# Shaping a helical minibinder against endonuclease III-like protein 1

Endonuclease III-like protein 1 is a DNA repair enzyme, represented here by an amniote sequence that may cover a single domain. The site is a largely helical surface on which hydrophobic side chains lie among charged residues and short loops.

Target sequence: MRPQMVRRYQVLLALMLSSQTKDQVTAGAMQRLRARGLTVDSILQTDDNTLGKLIYPVGFWRTKVKFIKQTSAILQQHYNGDIPASLSELVALPGVGPKMAHLAMAVAWGIVSGIAVDTHVHRIANRLRWTKRMTRSPEETRIALEEWLPRELWSEVNGLLVGFGQQICLPVHPRCQTCLNKTLCPSAQSF

The 63-residue binder has two helices and a C-terminal tail.

Starting sequence: MSFEEKLKKLIRRIIKAQILRKKEEKAHKLLSSGDDDEFMDALMEVIVAAKSFYADSGDNFFN

A model of the two together, with the target as the first chain:
Amino acid sequence: MRPQMVRRYQVLLALMLSSQTKDQVTAGAMQRLRARGLTVDSILQTDDNTLGKLIYPVGFWRTKVKFIKQTSAILQQHYNGDIPASLSELVALPGVGPKMAHLAMAVAWGIVSGIAVDTHVHRIANRLRWTKRMTRSPEETRIALEEWLPRELWSEVNGLLVGFGQQICLPVHPRCQTCLNKTLCPSAQSF
Amino acid sequence: MSFEEKLKKLIRRIIKAQILRKKEEKAHKLLSSGDDDEFMDALMEVIVAAKSFYADSGDNFFN
Repeated sequence: MRPQMVRRYQVLLALMLSSQTKDQVTAGAMQRLRARGLTVDSILQTDDNTLGKLIYPVGFWRTKVKFIKQTSAILQQHYNGDIPASLSELVALPGVGPKMAHLAMAVAWGIVSGIAVDTHVHRIANRLRWTKRMTRSPEETRIALEEWLPRELWSEVNGLLVGFGQQICLPVHPRCQTCLNKTLCPSAQSF
Repeated sequence: MSFEEKLKKLIRRIIKAQILRKKEEKAHKLLSSGDDDEFMDALMEVIVAAKSFYADSGDNFFN
């Protein structure tokens, strides 16, 4: 059994315990669990009452015992004791939401999904000089933004820039005189 | 709420997200090569940074 597989499981478990829980309480629970050899098999061999005592007083510990056991059984039966390397499969696990799945992908697998770049995002990123050099296509812009933009913001950038591009930063005759970003924008004087 | 105010909020969120990404990268490196305590400490730092980042979004962290 590979040590990285066990540590990937521990990433997911720590994230599940951390929800609505003070960080020090999460750390204490992880310490108590690790002291017994924290693996998928050890969790499945631990009865529910004992597991509850080990994680108490983690928030919603009764529900988390149930989710942890259910998720661990799925990992053993369908994923060979490892966590999936897929956002959609992680979100399908009991007790795992999208934010947990995103963090698990980043920490356990080092994997992040791509930015949705359309013509508005492409135009505005270039006008704001968020690309090192001017790019010729939305795909070049996607690549350039993914090199530096934090992954957690990728969906927000799209939504904000599409709206901004539809109302203010228009393709032709952008409304730079009324744009509150004109002092920050390197391109405002070109229009 | 103006689009410029939304963009300023986005820049602040970018700074918090850069901190989170650095913590994630550190924890990932330690997953394969660090001792157990170093790895767990780095993982806890990810959780702290994630809670700070997601607190600004109005979404509940880990719902």

All structures and binding effects described here are computed, not measured. Each step mutates the best binder so far, called the reference, and its mutations are carried forward only if the variant becomes the new reference.

## The two helices and the tail

Following Ile14Tyr, Ala17Trp and Gly34Tyr, the complex is predicted to be less stable. In the reference, binder Ile14 and Ala17 lie against target Trp148 to Pro150, while the binder's Gly34 backbone hydrogen-bonds to target Arg7. The aromatic replacements may be too bulky, but the variant cannot be placed reliably.

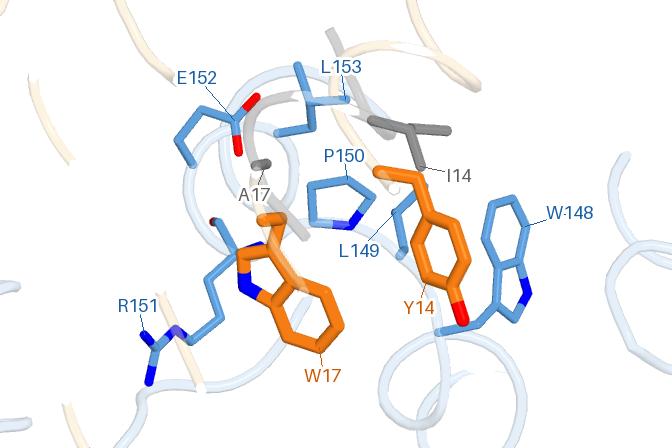
Ile14Tyr and Ala17Trp near target Trp148, Leu149 and Pro150, with old side chains gray, new ones orange and target residues blue. Here and below, any dashes link polar atoms that lie close in one sampled model; the text goes by what most predictions agree on, which may be fewer bonds.

Computed against the reference, Val48Phe, Lys51Leu and Phe61Trp are negative for binding. No dependable structure emerges. Leucine cannot reproduce binder Lys51's salt bridge to target Asp23 or its hydrogen bonds to the target backbone at Ser18 and Thr21, which may contribute.

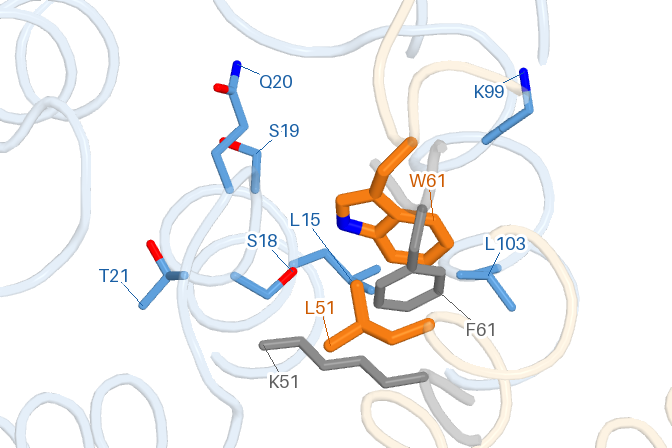
Phe61Trp and Lys51Leu near target Ser18, Thr21 and Leu103.

For the Asp35Gly, Leu43Val and Ala50Arg variant, predicted affinity falls sharply. Binder Leu43 originally rests on target Val11 and Ala14, and binder Ala50 on target Leu103. Shortening one and charging the other plausibly spoils this hydrophobic face, although the new arrangement is uncertain.

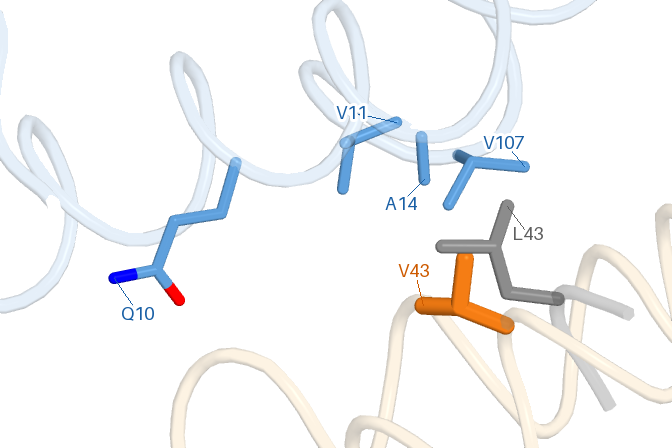
Leu43Val near target Val11 and Ala14.

The variant with Phe39Gln, Val48Asn and Phe62His is expected to bind worse. All three mutations replace hydrophobic contact residues with polar ones, including binder Phe39 against target Arg7 and Val11. Without a trustworthy model, their effects remain unclear.

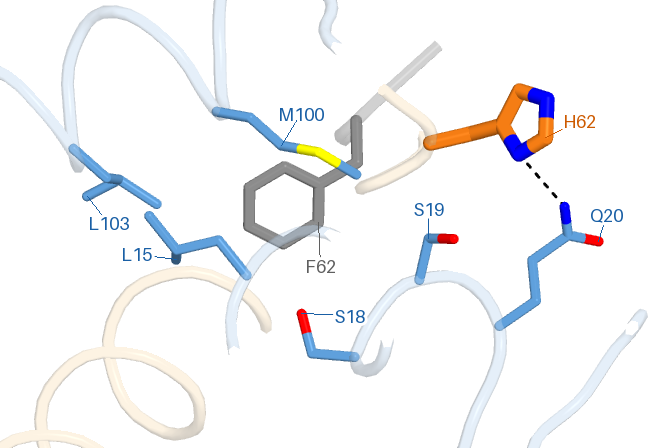
Phe62His near target Ser18, Ser19, Met100 and Leu103.

Following Ile11Glu, Phe53Leu and Phe62Glu, the modelled complex is far more stable, and this variant becomes the reference. Binder position 62 trades packing against target Ser18, Ser19, Met100 and Leu103 for a hydrogen bond to target Gln20, while binder Phe61 takes up the serines. Binder position 53 leaves target Leu153, and position 11 has no lasting contact before or after. Glutamate may suit the polar loop, but no single mutation can be credited.

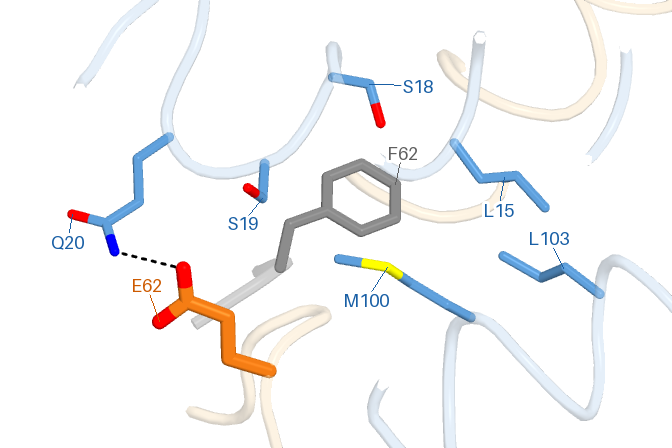
Phe62Glu near target Ser19, Gln20 and Met100.

## Charged and polar contacts along the helices

In the computed comparison, Ile14Leu, Glu24Met and Met40Ala are strongly negative for binding. Binder positions 14 and 24 keep their partners, whereas position 40 loses target Met30 and binder Ile47 loses target Leu15. These modest changes do not explain so large a decline.

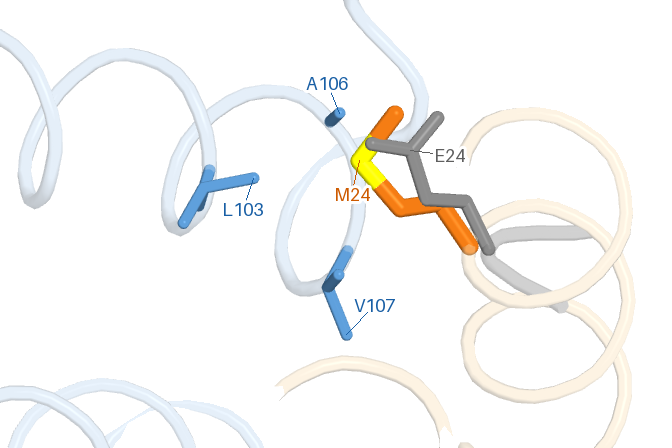
Glu24Met near target Ala106 and Val107.

With Asp36Glu, Lys51Ser and Asp59Ala, predicted affinity falls. The salt bridge from binder position 36 moves from target Arg7 to Arg34. Binder Ser51 hydrogen-bonds to target Asp23 but misses the backbone that lysine reached, and binder Ala59 gives up the salt bridge to target Lys99. Reach, as well as polarity, may matter.

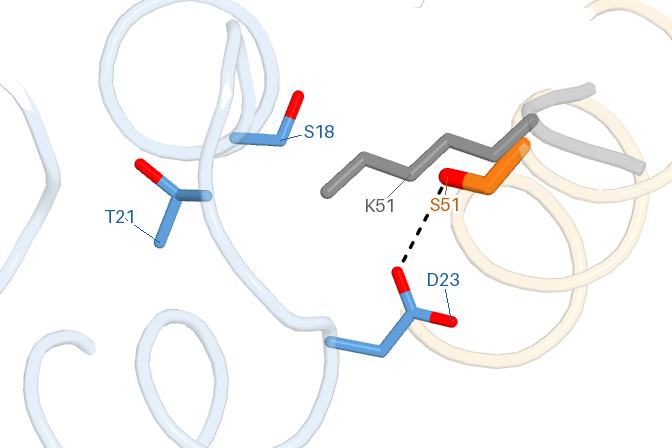
Lys51Ser near target Ser18, Thr21 and Asp23.

The Leu31Lys, Lys51Arg and Glu62Phe variant is expected to bind much worse, and its placement is unresolved. Binder Leu31 normally nestles among target Gln4, Arg7, Arg8 and Ala108, where lysine would probably be repelled. The step also reverses the earlier mutation at position 62, removing the side chain that bonded to target Gln20.

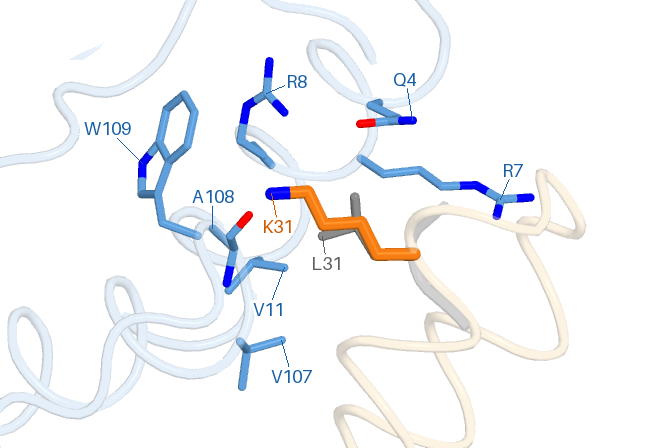
Leu31Lys, superimposed on the reference complex, near target Arg7, Arg8 and Ala108.

## Around the turn between the helices

Following Ser32Leu and Asn60Asp, the complex is predicted to be more stable, and both mutations enter the reference. Binder position 32 switches from packing against target Gln4 to hydrogen-bonding with it through the backbone. Binder Asp60 only grazes target Gln20 and Lys99, though its charge may complement the lysine. Binder Glu62 loses its bond to target Gln20, suggesting that this bond is dispensable.

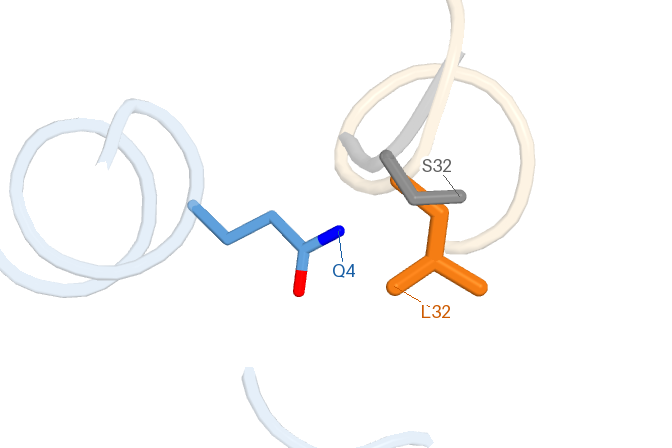
Ser32Leu beside target Gln4.

Computed against this reference, Arg21Val, Leu30Ser and Leu31Trp are negative for binding. Binder Trp31 retains leucine's contacts, but position 30 loses its backbone hydrogen bond to target Arg7, and binder Glu24 and Ala27 withdraw from target Val107. New packing by binder Phe3 apparently does not compensate.

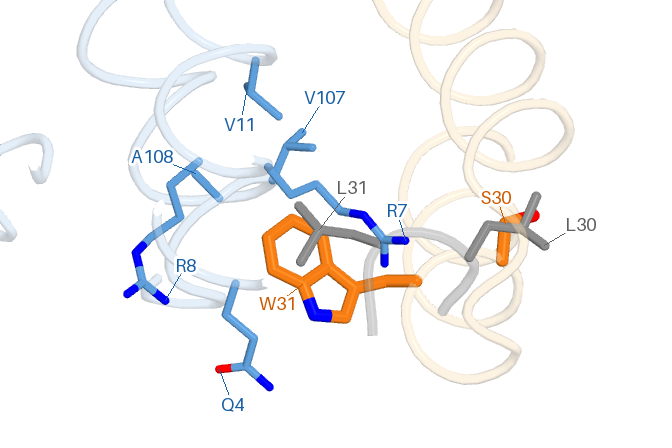
Leu31Trp and Leu30Ser near target Arg7, Arg8 and Val107.

For His28Gln with Ala50Pro, predicted affinity falls steeply. Binder Gln28 lacks histidine's hydrogen bonds to the target backbone at Val107 and Gly110, and its contact with target Trp109. Binder Pro50 scarcely reaches target Leu103 and may distort the second helix, so either mutation could be responsible.

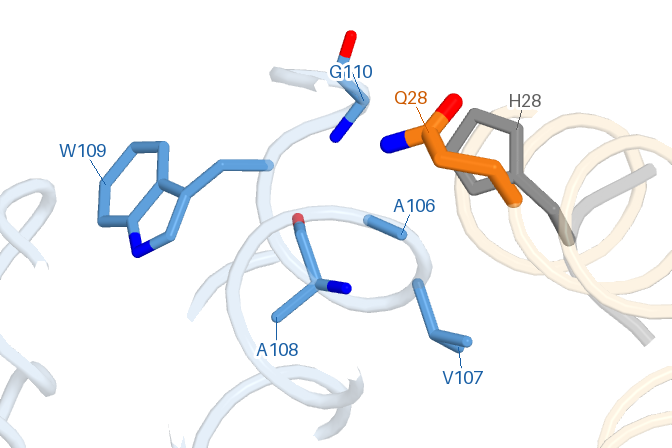
His28Gln near target Val107, Trp109 and Gly110.

The variant carrying Leu31Met, Asp36Phe and Met44Tyr is expected to bind worse. Binder positions 31 and 44 keep their partners, while Phe36 lies against target Arg7, Gln10 and Arg34 but forfeits the salt bridge to Arg7. Packing may be a poor substitute for charge pairing on this basic patch.

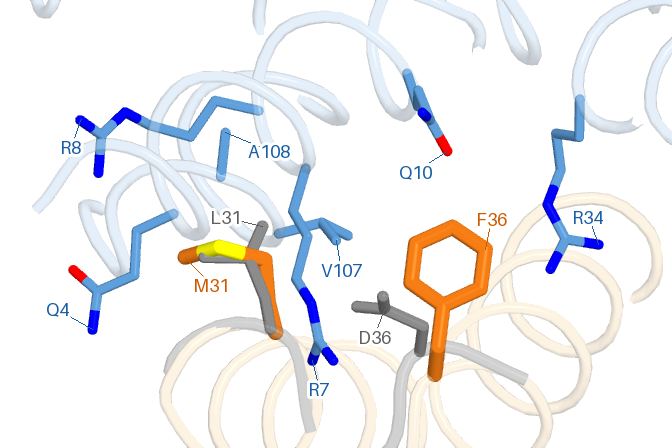
Leu31Met and Asp36Phe near target Arg7, Gln10 and Arg34.

## The second helix and its flanks

Following Phe39Asp and Lys51Ser, the modelled complex is far less stable. The binder shifts, and its Asp39 makes none of phenylalanine's contacts with target Arg7 and Val11. Binder Ser51 hydrogen-bonds to target Ser18 but loses Thr21 and Asp23. The helix appears to be loosened at both ends.

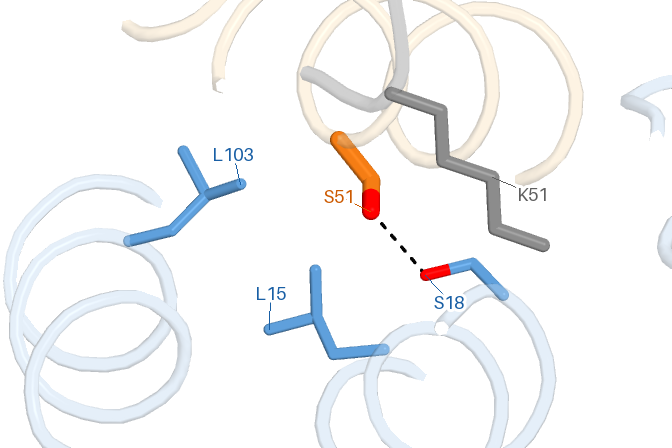
Lys51Ser near target Leu15, Ser18 and Leu103, with the old binder superimposed on the new position.

By computation, Leu10Thr, Met40Asp and Phe61Ala are positive for binding, and all three join the reference. Binder position 40 gives up target Met30 and forms salt bridges with target Arg2 and Arg34, while binder Asp36 gains target Met1 and Arg2. Binder Thr10 makes no persistent contact, and Ala61 relinquishes target Ser19 and Leu103. Better charge complementarity is a plausible cause, though Met40Asp is not tested alone.

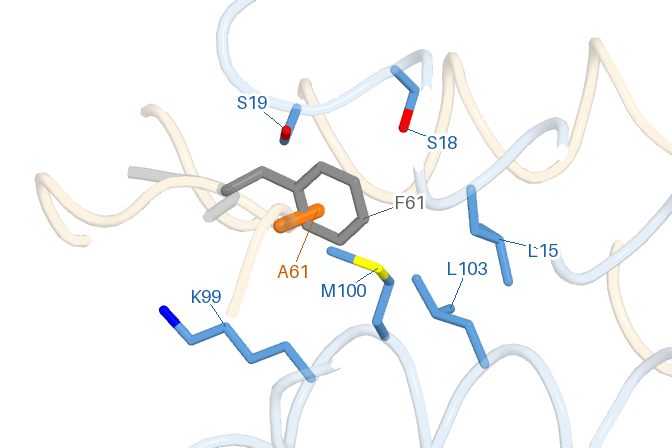
Phe61Ala near target Ser19, Lys99 and Leu103.

For the Leu20Tyr, Asp36Tyr and Ile47Trp variant, predicted affinity drops greatly. No reliable complex is obtained. Binder Tyr36 cannot keep the salt bridges to target Arg2 and Arg7, and tryptophan may overfill the space that binder Ile47 occupies against target Ala14 and Ser18.

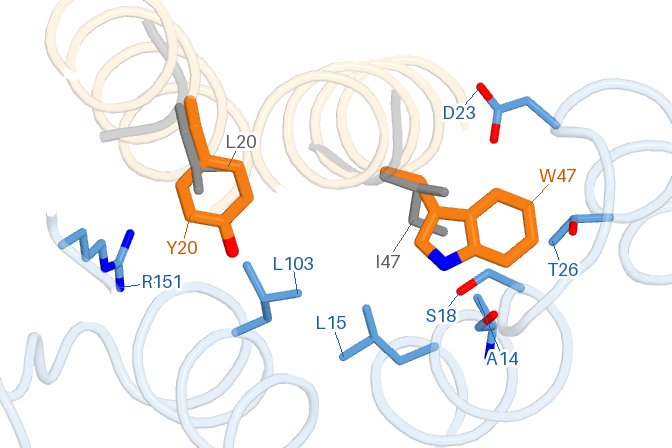
Ile47Trp and Leu20Tyr, superimposed on the reference complex, near target Ala14, Ser18 and Leu103.

With Asp36Ile, Asp40Lys and Ile47His, the design is expected to bind much worse. Its geometry is again uncertain, but both mutated aspartates had paired with target arginines. Removing one charge and reversing the other probably turns attraction into repulsion, and histidine may fit poorly where isoleucine sat.

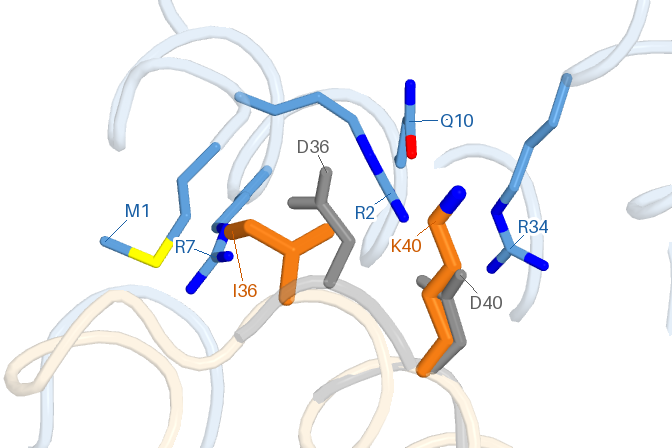
Asp36Ile and Asp40Lys, superimposed on the reference complex, near target Arg2, Arg7 and Arg34.

Following Arg21Glu, Leu32Thr and Asp59Ser, the complex is predicted to be about equally stable, so the reference stands. Binder Glu21 gains a salt bridge to target Arg151, binder Ser59 loses the one to target Lys99, and binder Thr32 stays against target Gln4. These changes may offset each other, or each may matter little.

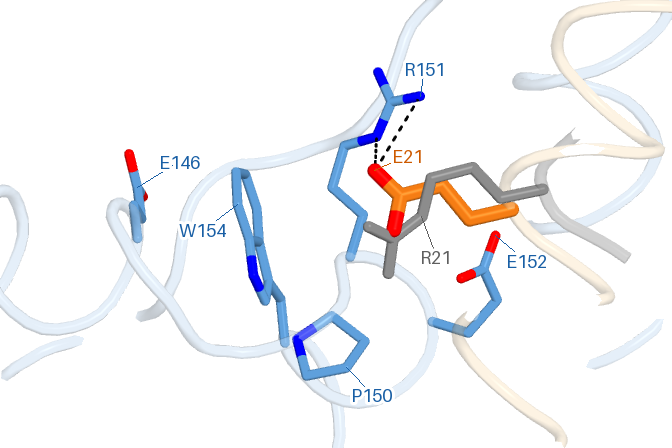
Arg21Glu near target Glu146, Arg151 and Trp154.

Computed against the reference, Glu24Ser, Leu32Phe and Ile47Leu are strongly negative for binding. Binder Ser24 loses the salt bridge to target Arg151 and most of the contact with target Ala106 and Val107. Binder Phe32 touches target Gln4 without the backbone hydrogen bond. Binder Leu47 keeps isoleucine's partners and adds target Leu15, so the losses elsewhere offer the readier explanation.

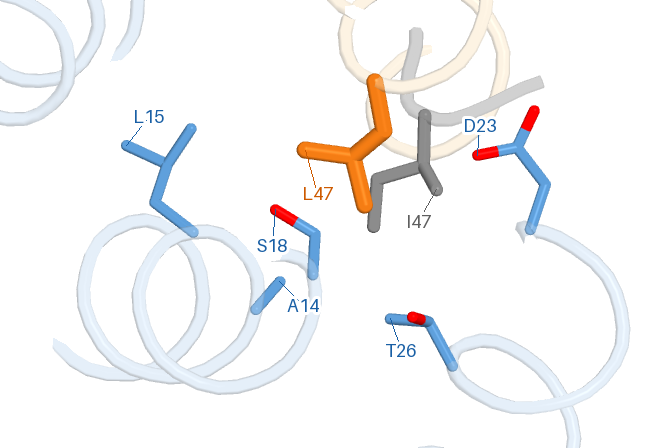
Ile47Leu near target Ala14, Leu15 and Ser18.

## The interface as a whole

The best design carries Leu10Thr, Ile11Glu, Ser32Leu, Met40Asp, Phe53Leu, Asn60Asp, Phe61Ala and Phe62Glu, and is predicted to bind far better than the starting design, with a confidently modelled interface.

Final sequence: MSFEEKLKKTERRIIKAQILRKKEEKAHKLLLSGDDDEFDDALMEVIVAAKSLYADSGDDAEN

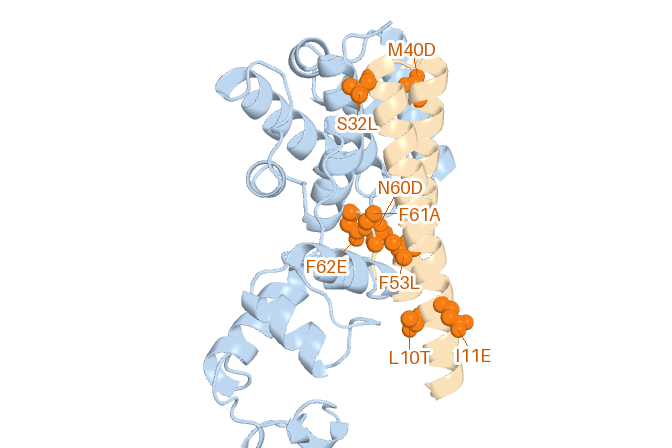
The final complex, with the target pale blue, the binder pale orange and side chains that differ from the start as orange spheres.

Because every step combines mutations, preferences at single positions are inferences. The predictions favor a hydrophobic face on the binder's second helix, with aromatic Phe39, aliphatic Leu43 and Ile47, and small Ala50 covering target Val11, Ala14 and Leu103. They favor complementary groups at its ends: binder Asp36 and Asp40 facing the target's arginines, and Lys51 reaching the target backbone at Ser18 and Thr21. On the binder's first helix, they favor acidic Glu24 and hydrogen-bonding His28 beside target Val107, and leucines at positions 30 and 31 with their backbone bonded to target Arg7. The tail can be acidic near target Gln20 and Lys99, and appears not to need its phenylalanines.

The predictions disfavor positive charge facing target Arg2, Arg7 and Arg34, bulky or polar replacements on the hydrophobic face, proline in the second helix, and shortening the side chains at binder positions 24 and 51.